# Side-chain changes in a nanobody against a MerR family regulator

The target is a MerR family transcriptional regulator from Hyphomicrobiales, possibly a single domain of it.

Target sequence: MTQSQALLSPSEAARLLGVSSKALRLYEERGFIKPLRDAAGWRHYGPDQIARLRQVVAFRGLGLSLKQIAGVLNGASEGL

Starting nanobody, numbered sequentially along the chain: EVQLQESGGGLVQAGGSLRLSCAASGRTSSLDNMGWFRQAPGKEREFVAEILLSDGDTYYADSVKGRFTISRDNAKNTVYLQMNSLKPEDTAVYYCAAKERYDPRIQYWGQGTQVTVSS

This is the structural model for those sequences.
Amino acid sequence: MTQSQALLSPSEAARLLGVSSKALRLYEERGFIKPLRDAAGWRHYGPDQIARLRQVVAFRGLGLSLKQIAGVLNGASEGL
Amino acid sequence: EVQLQESGGGLVQAGGSLRLSCAASGRTSSLDNMGWFRQAPGKEREFVAEILLSDGDTYYADSVKGRFTISRDNAKNTVYLQMNSLKPEDTAVYYCAAKERYDPRIQYWGQGTQVTVSS
Repeated sequence: MTQSQALLSPSEAARLLGVSSKALRLYEERGFIKPLRDAAGWRHYGPDQIARLRQVVAFRGLGLSLKQIAGVLNGASEGL
Repeated sequence: EVQLQESGGGLVQAGGSLRLSCAASGRTSSLDNMGWFRQAPGKEREFVAEILLSDGDTYYADSVKGRFTISRDNAKNTVYLQMNSLKPEDTAVYYCAAKERYDPRIQYWGQGTQVTVSS
């Protein structure tokens, strides 16, 4: 196991997290994550992006709307 | 191994439309996604659009959103780029590209097709 974590494509990230690729794109559009770009310019998701997406998915599983999640995550980044 | 062949480039006036095609051949079942990149003279190659082969979802560079549409014909292993409302700054060589599912470092590229938008 290398110290650098797996870099996942959008389809791999969607499968790992149990969500659709469209949901990932929506989360990006809402500013919850910013995917990385490889040297050619393809999107991929590293460990920091995956960790953030797990939080979003967990909040969605609790029934929060995307607006509510933005409030929670933006409040956390502004200091609890 | 996968080979990609672009077609449909040409000269068009600003405001016009072109449709690019990319035919994929070979072992295409191993691909994760296909897409389009472009390179203008003296500039670095930039991402234009991609389509995920798993579910057909699409993603676009901001500079082309609302004007370009990527689509796929699974029966022909062909991806299209419909380019509308073309601008002179869209002038570039357009490359079809594809990426492997299980090793994203393995990528395939076409030879490119020239798109020239005159004012």

All structures and outcomes here are predicted by a model, and none has been checked by experiment.

1. The first variant is Leu52→Trp/Asp55→Ser/Ala98→Phe. In the nanobody's CDR2, Leu52 rests against target Pro10 and Asp55 hydrogen-bonds to target Ser21, while Ala98 in CDR3 grazes target Trp42. The variant ranks far worse than the starting design, which remains the parent sequence. The model cannot place it reliably, perhaps because the large rings crowd the interface.

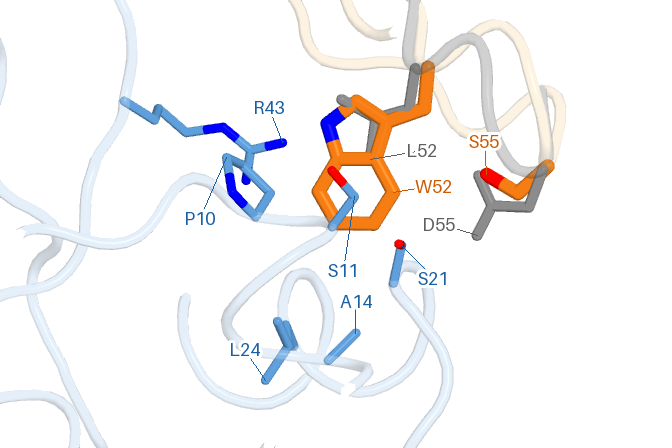
Leu52→Trp/Asp55→Ser near target Pro10 and Ser21, overlaid on the parent pose, with old side chains gray, new ones orange and target residues blue. The close-ups each come from a single predicted structure, whose polar contacts are dashed; some don't hold up in repeat predictions, and the text doesn't count them.

2. Asn33→Gly/Glu50→Asn/Ser54→Asn alters Asn33 in CDR1 and Glu50 in CDR2, both touching target Trp42, and Ser54, which brushes target Ser11. Glu50 also forms a salt bridge with target Arg43. By the model, this variant is far less likely to bind. Its position is uncertain, but neutral Asn50 cannot keep the salt bridge, a plausible cost.

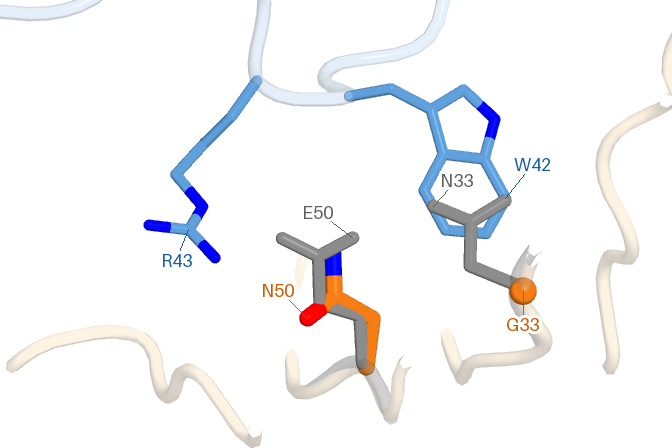
Glu50→Asn/Asn33→Gly beside target Trp42 and Arg43, overlaid on the parent pose.

3. Next comes Ser54→Asp/Asp57→Tyr/Thr58→Ala/Lys99→Met. Ser54 lies near target Ser11, and Lys99 against target Trp42. Asp57 touches target Ser21 and Lys22 and pairs with target Arg25, which also hydrogen-bonds to the backbone of Thr58. The combination ranks worse and is dropped. With no dependable structure, the responsible change is unclear.

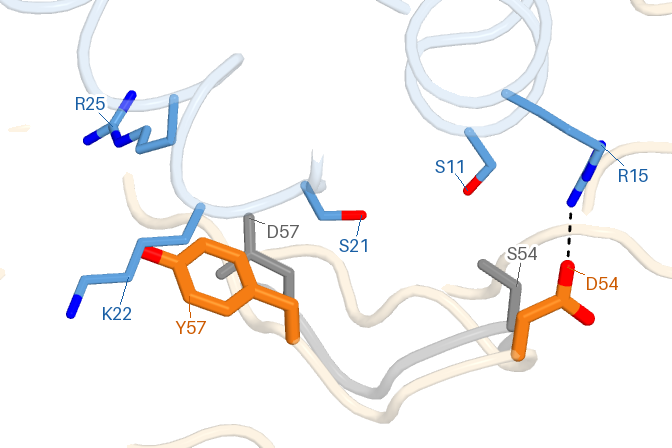
Asp57→Tyr/Ser54→Asp with target Ser11, Ser21, Lys22 and Arg25.

4. Leu52→Ala/Ser54→Asp/Asp57→Phe/Lys99→His changes the residues facing target Pro10, Ser11, Arg25 and Trp42, respectively. It ranks worse, and its placement is unresolved. Alanine may be too short to cover Pro10, although Asp54, shared with the previous variant, is also a suspect.

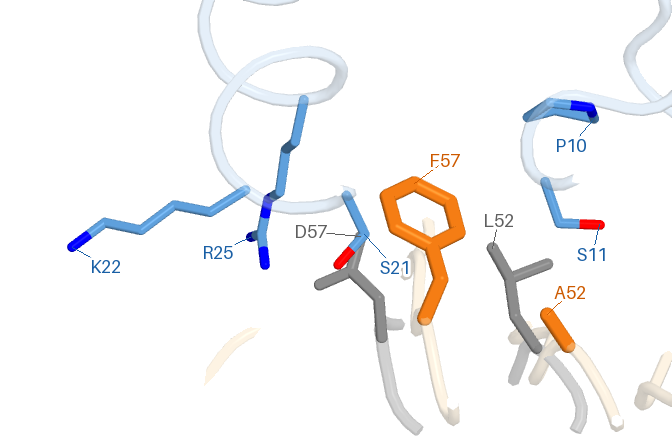
Asp57→Phe/Leu52→Ala with target Pro10, Ser21, Lys22 and Arg25.

5. In Asn33→Arg/Ser54→Thr/Tyr102→Arg, the old Asn33 touches target Trp42, Ser54 skims target Ser11, and Tyr102 in CDR3 has no lasting contact. The model finds this variant more likely to bind, so it becomes the parent sequence. Arg33 spans target Pro10 and Trp42 and hydrogen-bonds to the backbone of target Arg43. Thr54 sits against Ser11 and hydrogen-bonds to it, while Arg102 stays free. Lys99 gains a salt bridge with target Asp38, and Glu50 loses touch with Trp42. Arginine's reach and threonine's closer fit probably help, though their shares cannot be separated.

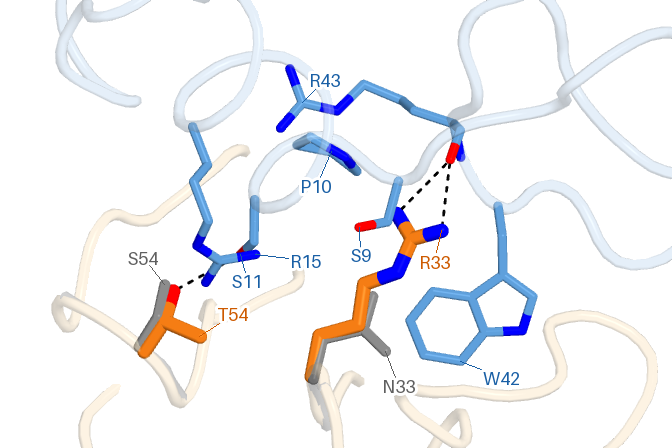
Asn33→Arg/Ser54→Thr among target Pro10, Ser11, Trp42 and Arg43.

6. Thr54→Ser/Asp57→Arg/Tyr59→Phe involves the hydrogen-bond partner of target Ser11, the salt-bridge partner of target Arg25, and a ring lying against target Arg25 and Arg43. The result ranks far worse. No trustworthy complex emerges, but Arg57 would bring positive charge toward target Lys22 and Arg25, where repulsion is likely.

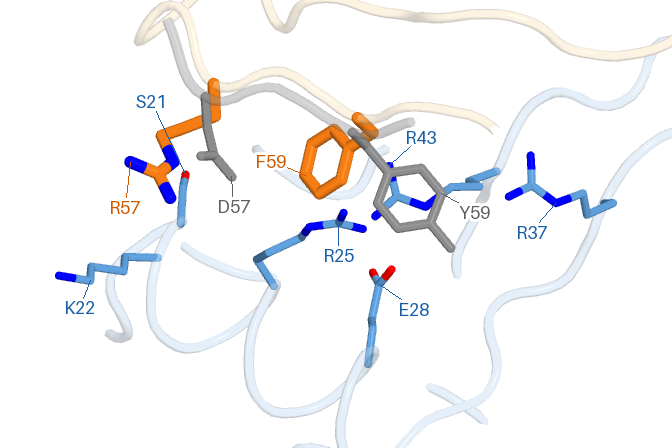
Tyr59→Phe/Asp57→Arg near target Lys22, Arg25 and Arg43.

7. Ala98→Tyr/Lys99→Phe/Arg101→Thr lies wholly in CDR3. Ala98 and Arg101 only graze target Trp42 and Glu12, respectively, while Lys99 lies on Trp42 and pairs with target Asp38. Binding is far less likely by the model, which settles on no arrangement. Adjacent rings may be too bulky beside Trp42.

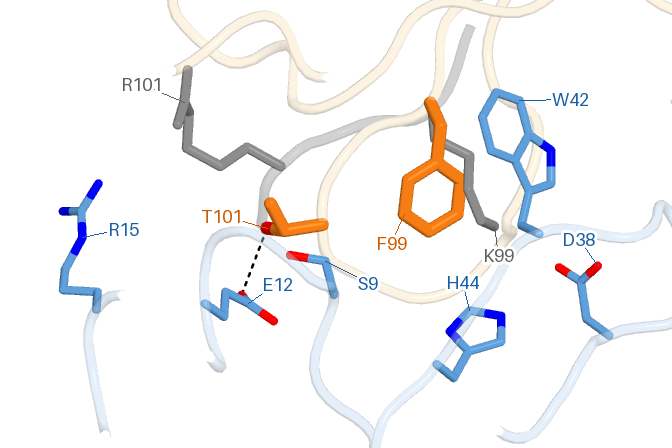
Lys99→Phe/Arg101→Thr with target Glu12, Asp38 and Trp42.

8. Asp57→Phe/Tyr59→Phe/Arg101→Glu replaces the acid paired with target Arg25, the tyrosine against target Arg25 and Arg43, and the arginine near target Glu12. The ranking is about the same, so the parent sequence stays. Phe57 covers target Ser21, Lys22 and Arg25, Phe59 adds target Pro10, and Glu101 remains peripheral. Glu50 regains Trp42 on the target, while Arg33 loses Pro10. Packing against the long stems of lysine and arginine may offset the missing salt bridge.

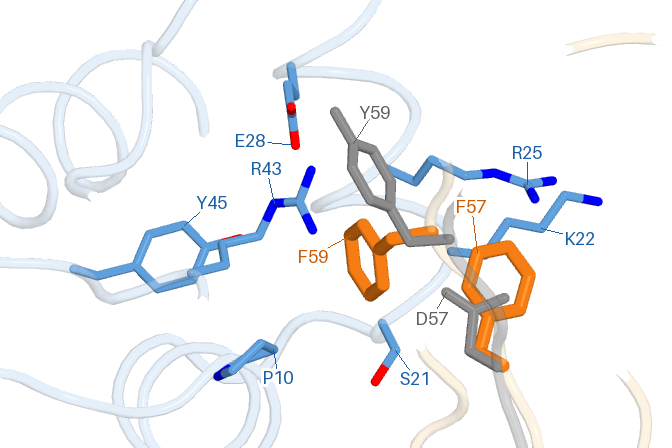
Tyr59→Phe/Asp57→Phe with target Pro10, Lys22, Arg25 and Arg43.

9. Asp57→Phe/Thr58→Ala/Tyr59→Phe/Lys99→Met revisits the residues around target Arg25, including Thr58 with its backbone hydrogen bond, and the lysine paired with target Asp38. This variant ranks better and is the new parent sequence. The phenylalanines make the same contacts as in variant 8, and Ala58 has no persistent partner. Met99 lies against target Trp42 and His44, Gln107 hydrogen-bonds to Asp38, and Glu50 again touches Trp42. Flexible, nonpolar methionine plausibly suits those rings. However, the differences from variant 8 also include Ala58 and the retained Arg101, and Ala58 and Met99 did not rescue variant 3.

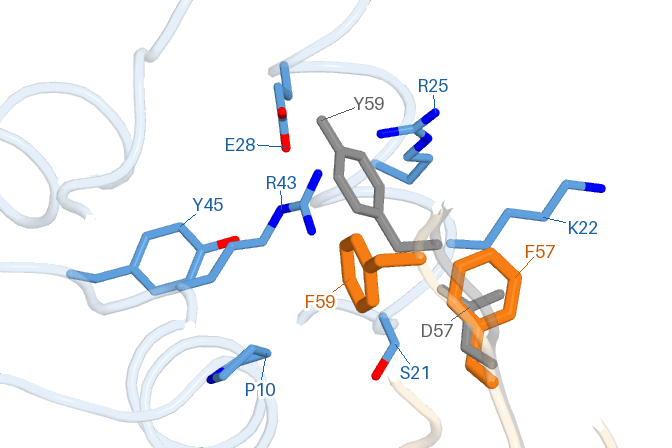
Tyr59→Phe/Asp57→Phe beside target Pro10, Ser21, Lys22, Arg25 and Arg43.

10. Arg33→Asn/Gly35→Ser/Leu52→Ile changes the arginine spanning target Pro10, Trp42 and Arg43, a glycine at the edge of Trp42, and the leucine on Pro10. It ranks far worse, with no reliable placement. Asn33 was workable in the starting design, so losing arginine's reach may be only part of the cause. Crowding by Ser35 or a poor fit of Ile52 could add to it.

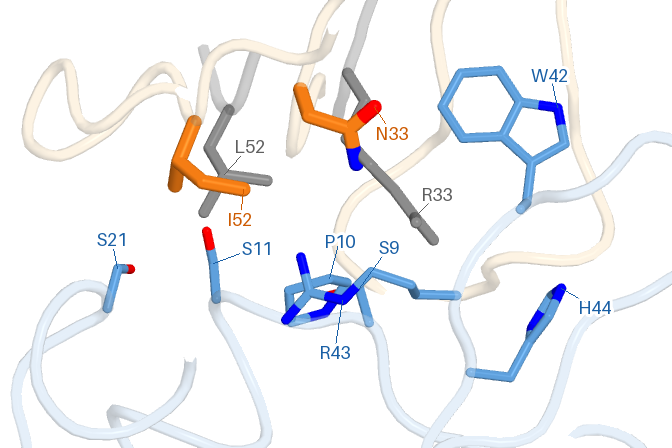
Arg33→Asn/Leu52→Ile near target Pro10, Trp42 and Arg43.

11. In Thr54→His/Asp55→Leu/Met99→Tyr, the first two residues hydrogen-bond to target Ser11 and Ser21, and the methionine touches target Trp42 and His44. The model rates binding far less likely and leaves the geometry undetermined. Leucine cannot replace the side-chain hydrogen bond of Asp55, and tyrosine may fit poorly where methionine could bend.

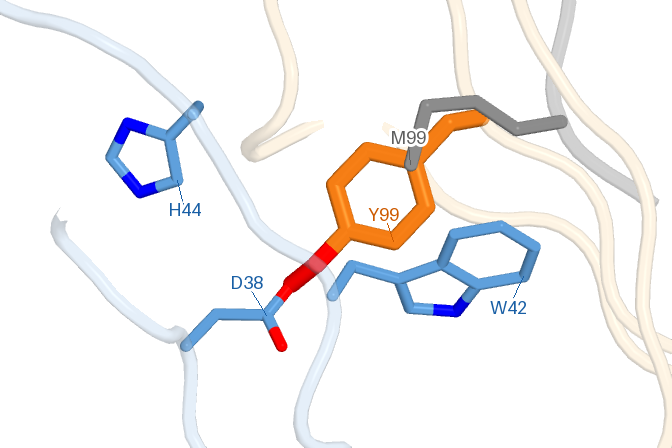
Met99→Tyr with target Asp38, Trp42 and His44.

12. Arg33→Gly/Ala97→Gly/Arg101→Phe removes two side chains that touch target Trp42 and replaces Arg101, which has no regular partner here. The variant ranks far worse. Both glycines hardly reach Trp42, Phe59 loses target Pro10, and Met99 loses target His44. Phe101 does meet target Ser11, Glu12 and Arg15, Asp32 hydrogen-bonds to target Ser9 and Ser11, and Pro104 touches target Leu7. These gains at the rim apparently cannot make up for a hollowed center.

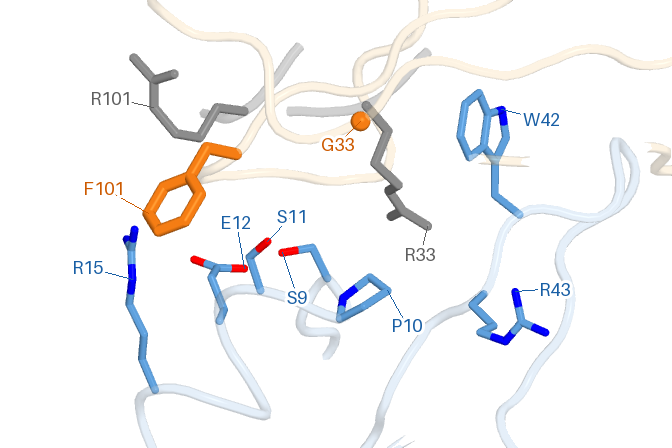
Arg33→Gly/Arg101→Phe with target Ser11, Glu12, Arg15 and Trp42.

13. Arg33→Tyr/Asp55→Tyr/Phe59→Leu alters the arginine bonded to the backbone of target Arg43, the acid bonded to target Ser21, and the ring against target Pro10, Arg25 and Arg43. It is far less likely to bind, by the model. The structure is too uncertain to interpret, though tyrosines would struggle to reproduce those hydrogen bonds.

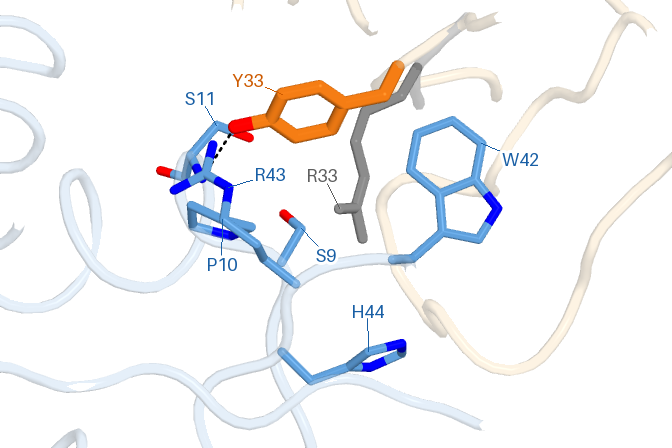
Arg33→Tyr near target Pro10, Trp42 and Arg43.

14. With Arg33→Tyr/Leu52→Gln/Phe57→Ile, two residues touching target Pro10 change, along with the ring over target Ser21, Lys22 and Arg25. This set ranks far worse and finds no clear position. Polar glutamine may be a poor partner for proline, but Tyr33 could be responsible too.

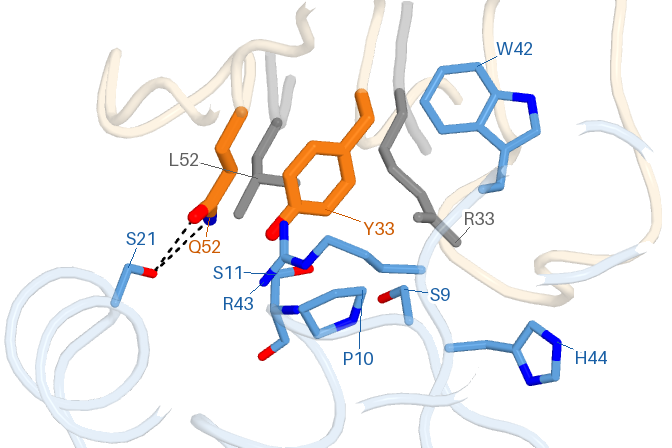
Arg33→Tyr/Leu52→Gln around target Pro10 and Trp42.

15. Asp32→Pro/Leu52→Thr/Phe57→Ile keeps Arg33. Asp32 in CDR1 brushes target Ser9 and Ser11, Leu52 covers target Pro10, and Phe57 lies along the target helix carrying Arg25. The ranking is far worse, and the complex is poorly defined. The smaller, branched side chains may cover less surface, and proline could distort CDR1.

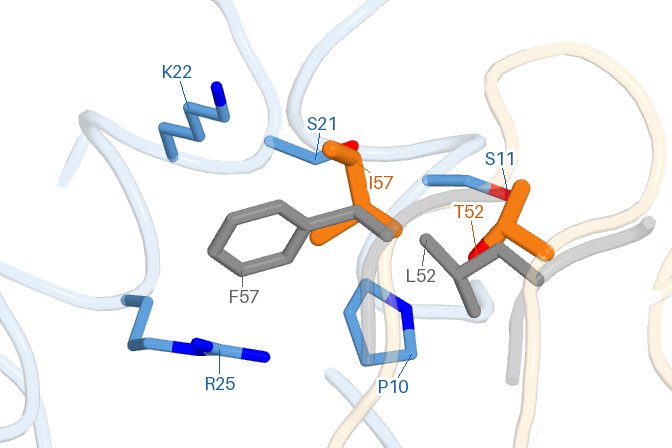
Phe57→Ile/Leu52→Thr with target Pro10, Ser21, Lys22 and Arg25.

16. Asp32→Gly/Arg33→Leu/Phe59→Trp changes the acid near target Ser9 and two residues that each contact target Pro10 and Arg43. The model considers it far less likely to bind and offers no firm placement. Leucine lacks arginine's hydrogen-bonding tip, and tryptophan may overfill a site that accepts tyrosine or phenylalanine.

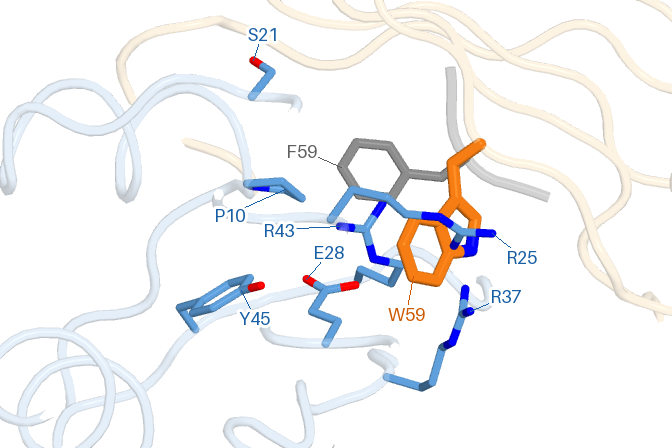
Phe59→Trp among target Pro10, Arg25 and Arg43.

17. Glu100→Arg/Arg101→Glu/Arg105→Ser changes CDR3 residues that have no consistent contact with the target. It ranks better and is carried forward as the parent sequence. Arg100 and Ser105 remain free, and Glu101 just grazes target Glu12. Arg33 now touches target Ser9, and Asp32 hydrogen-bonds to that serine while approaching the like-charged Glu12. The new side chains' contacts do not explain the gain, which may come from a shift in loop shape.

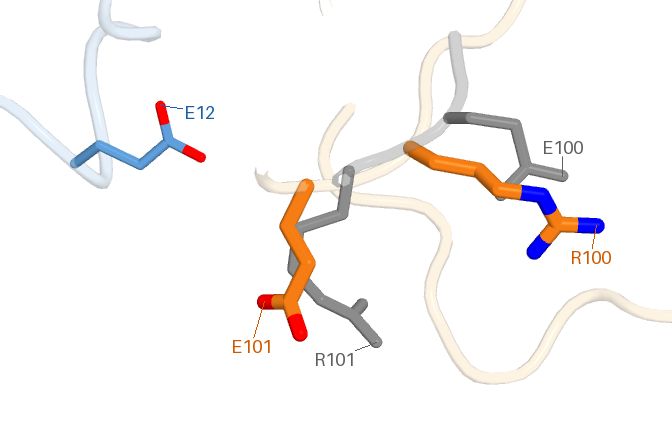
Arg101→Glu/Glu100→Arg with target Glu12.

18. Thr54→Gln/Glu101→Asp/Pro104→Val replaces the threonine bonded to target Ser11, the acid near target Glu12, and the proline now resting on target Leu7. The variant ranks worse and is not kept. Gln54 hydrogen-bonds to target Arg15 instead, Asp101 stays marginal, and Val104 loses Leu7. Asp32 is no longer close to Glu12, but the backbone of Arg102 loses its hydrogen bond to that residue. Proline may have been holding the loop in a useful shape.

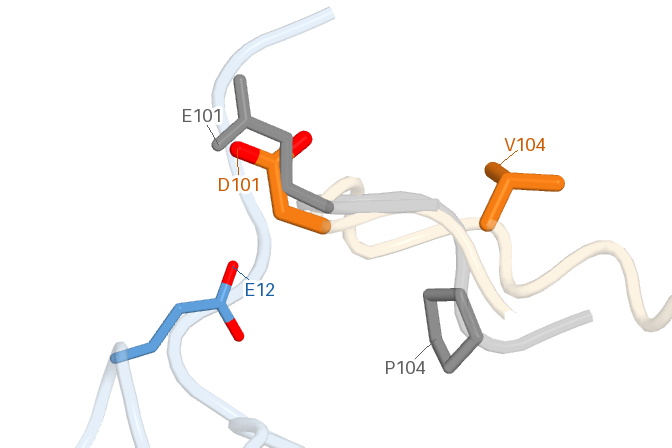
Pro104→Val/Glu101→Asp with target Glu12, the parent overlaid on the variant's pose.

Variant 17 is the best overall, combining the changes from variants 5, 9 and 17. It ranks far better than the starting design, and the model is confident in its interface.

Final sequence: EVQLQESGGGLVQAGGSLRLSCAASGRTSSLDRMGWFRQAPGKEREFVAEILLTDGFAFYADSVKGRFTISRDNAKNTVYLQMNSLKPEDTAVYYCAAMRERDPSIQYWGQGTQVTVSS

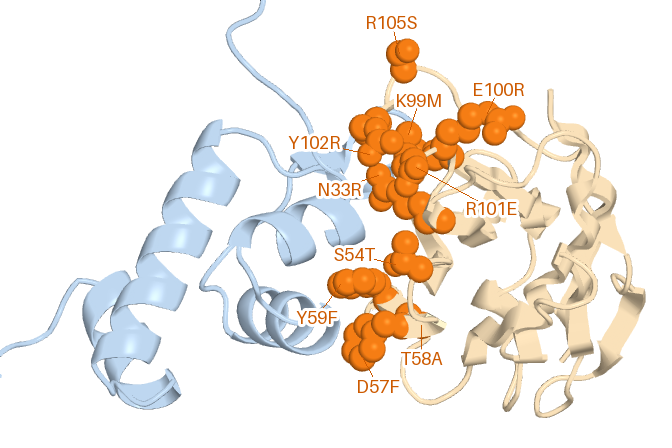
The final complex, with the target pale blue, the nanobody pale orange and side chains that differ from the start as orange spheres.

The predictions favor a binder that surrounds target Trp42, here with Arg33, Ala97, Met99, Gln107 and framework Phe37. They favor a long hydrogen-bond donor at position 33, an acid at 50 to pair with target Arg43, and leucine at 52 over target Pro10. Compact polar residues, Thr54 and Asp55, suit target Ser11 and Ser21. Phenylalanines at 57 and 59 can lie along the target's basic side chains, while Pro104 covers target Leu7.

The predictions disfavor rings at binder positions 98 and 99, positive charge at 57, glycines at 33 and 97, and replacements for Leu52 or Asp55. Because every variant combined several changes, these preferences are inferences rather than isolated effects.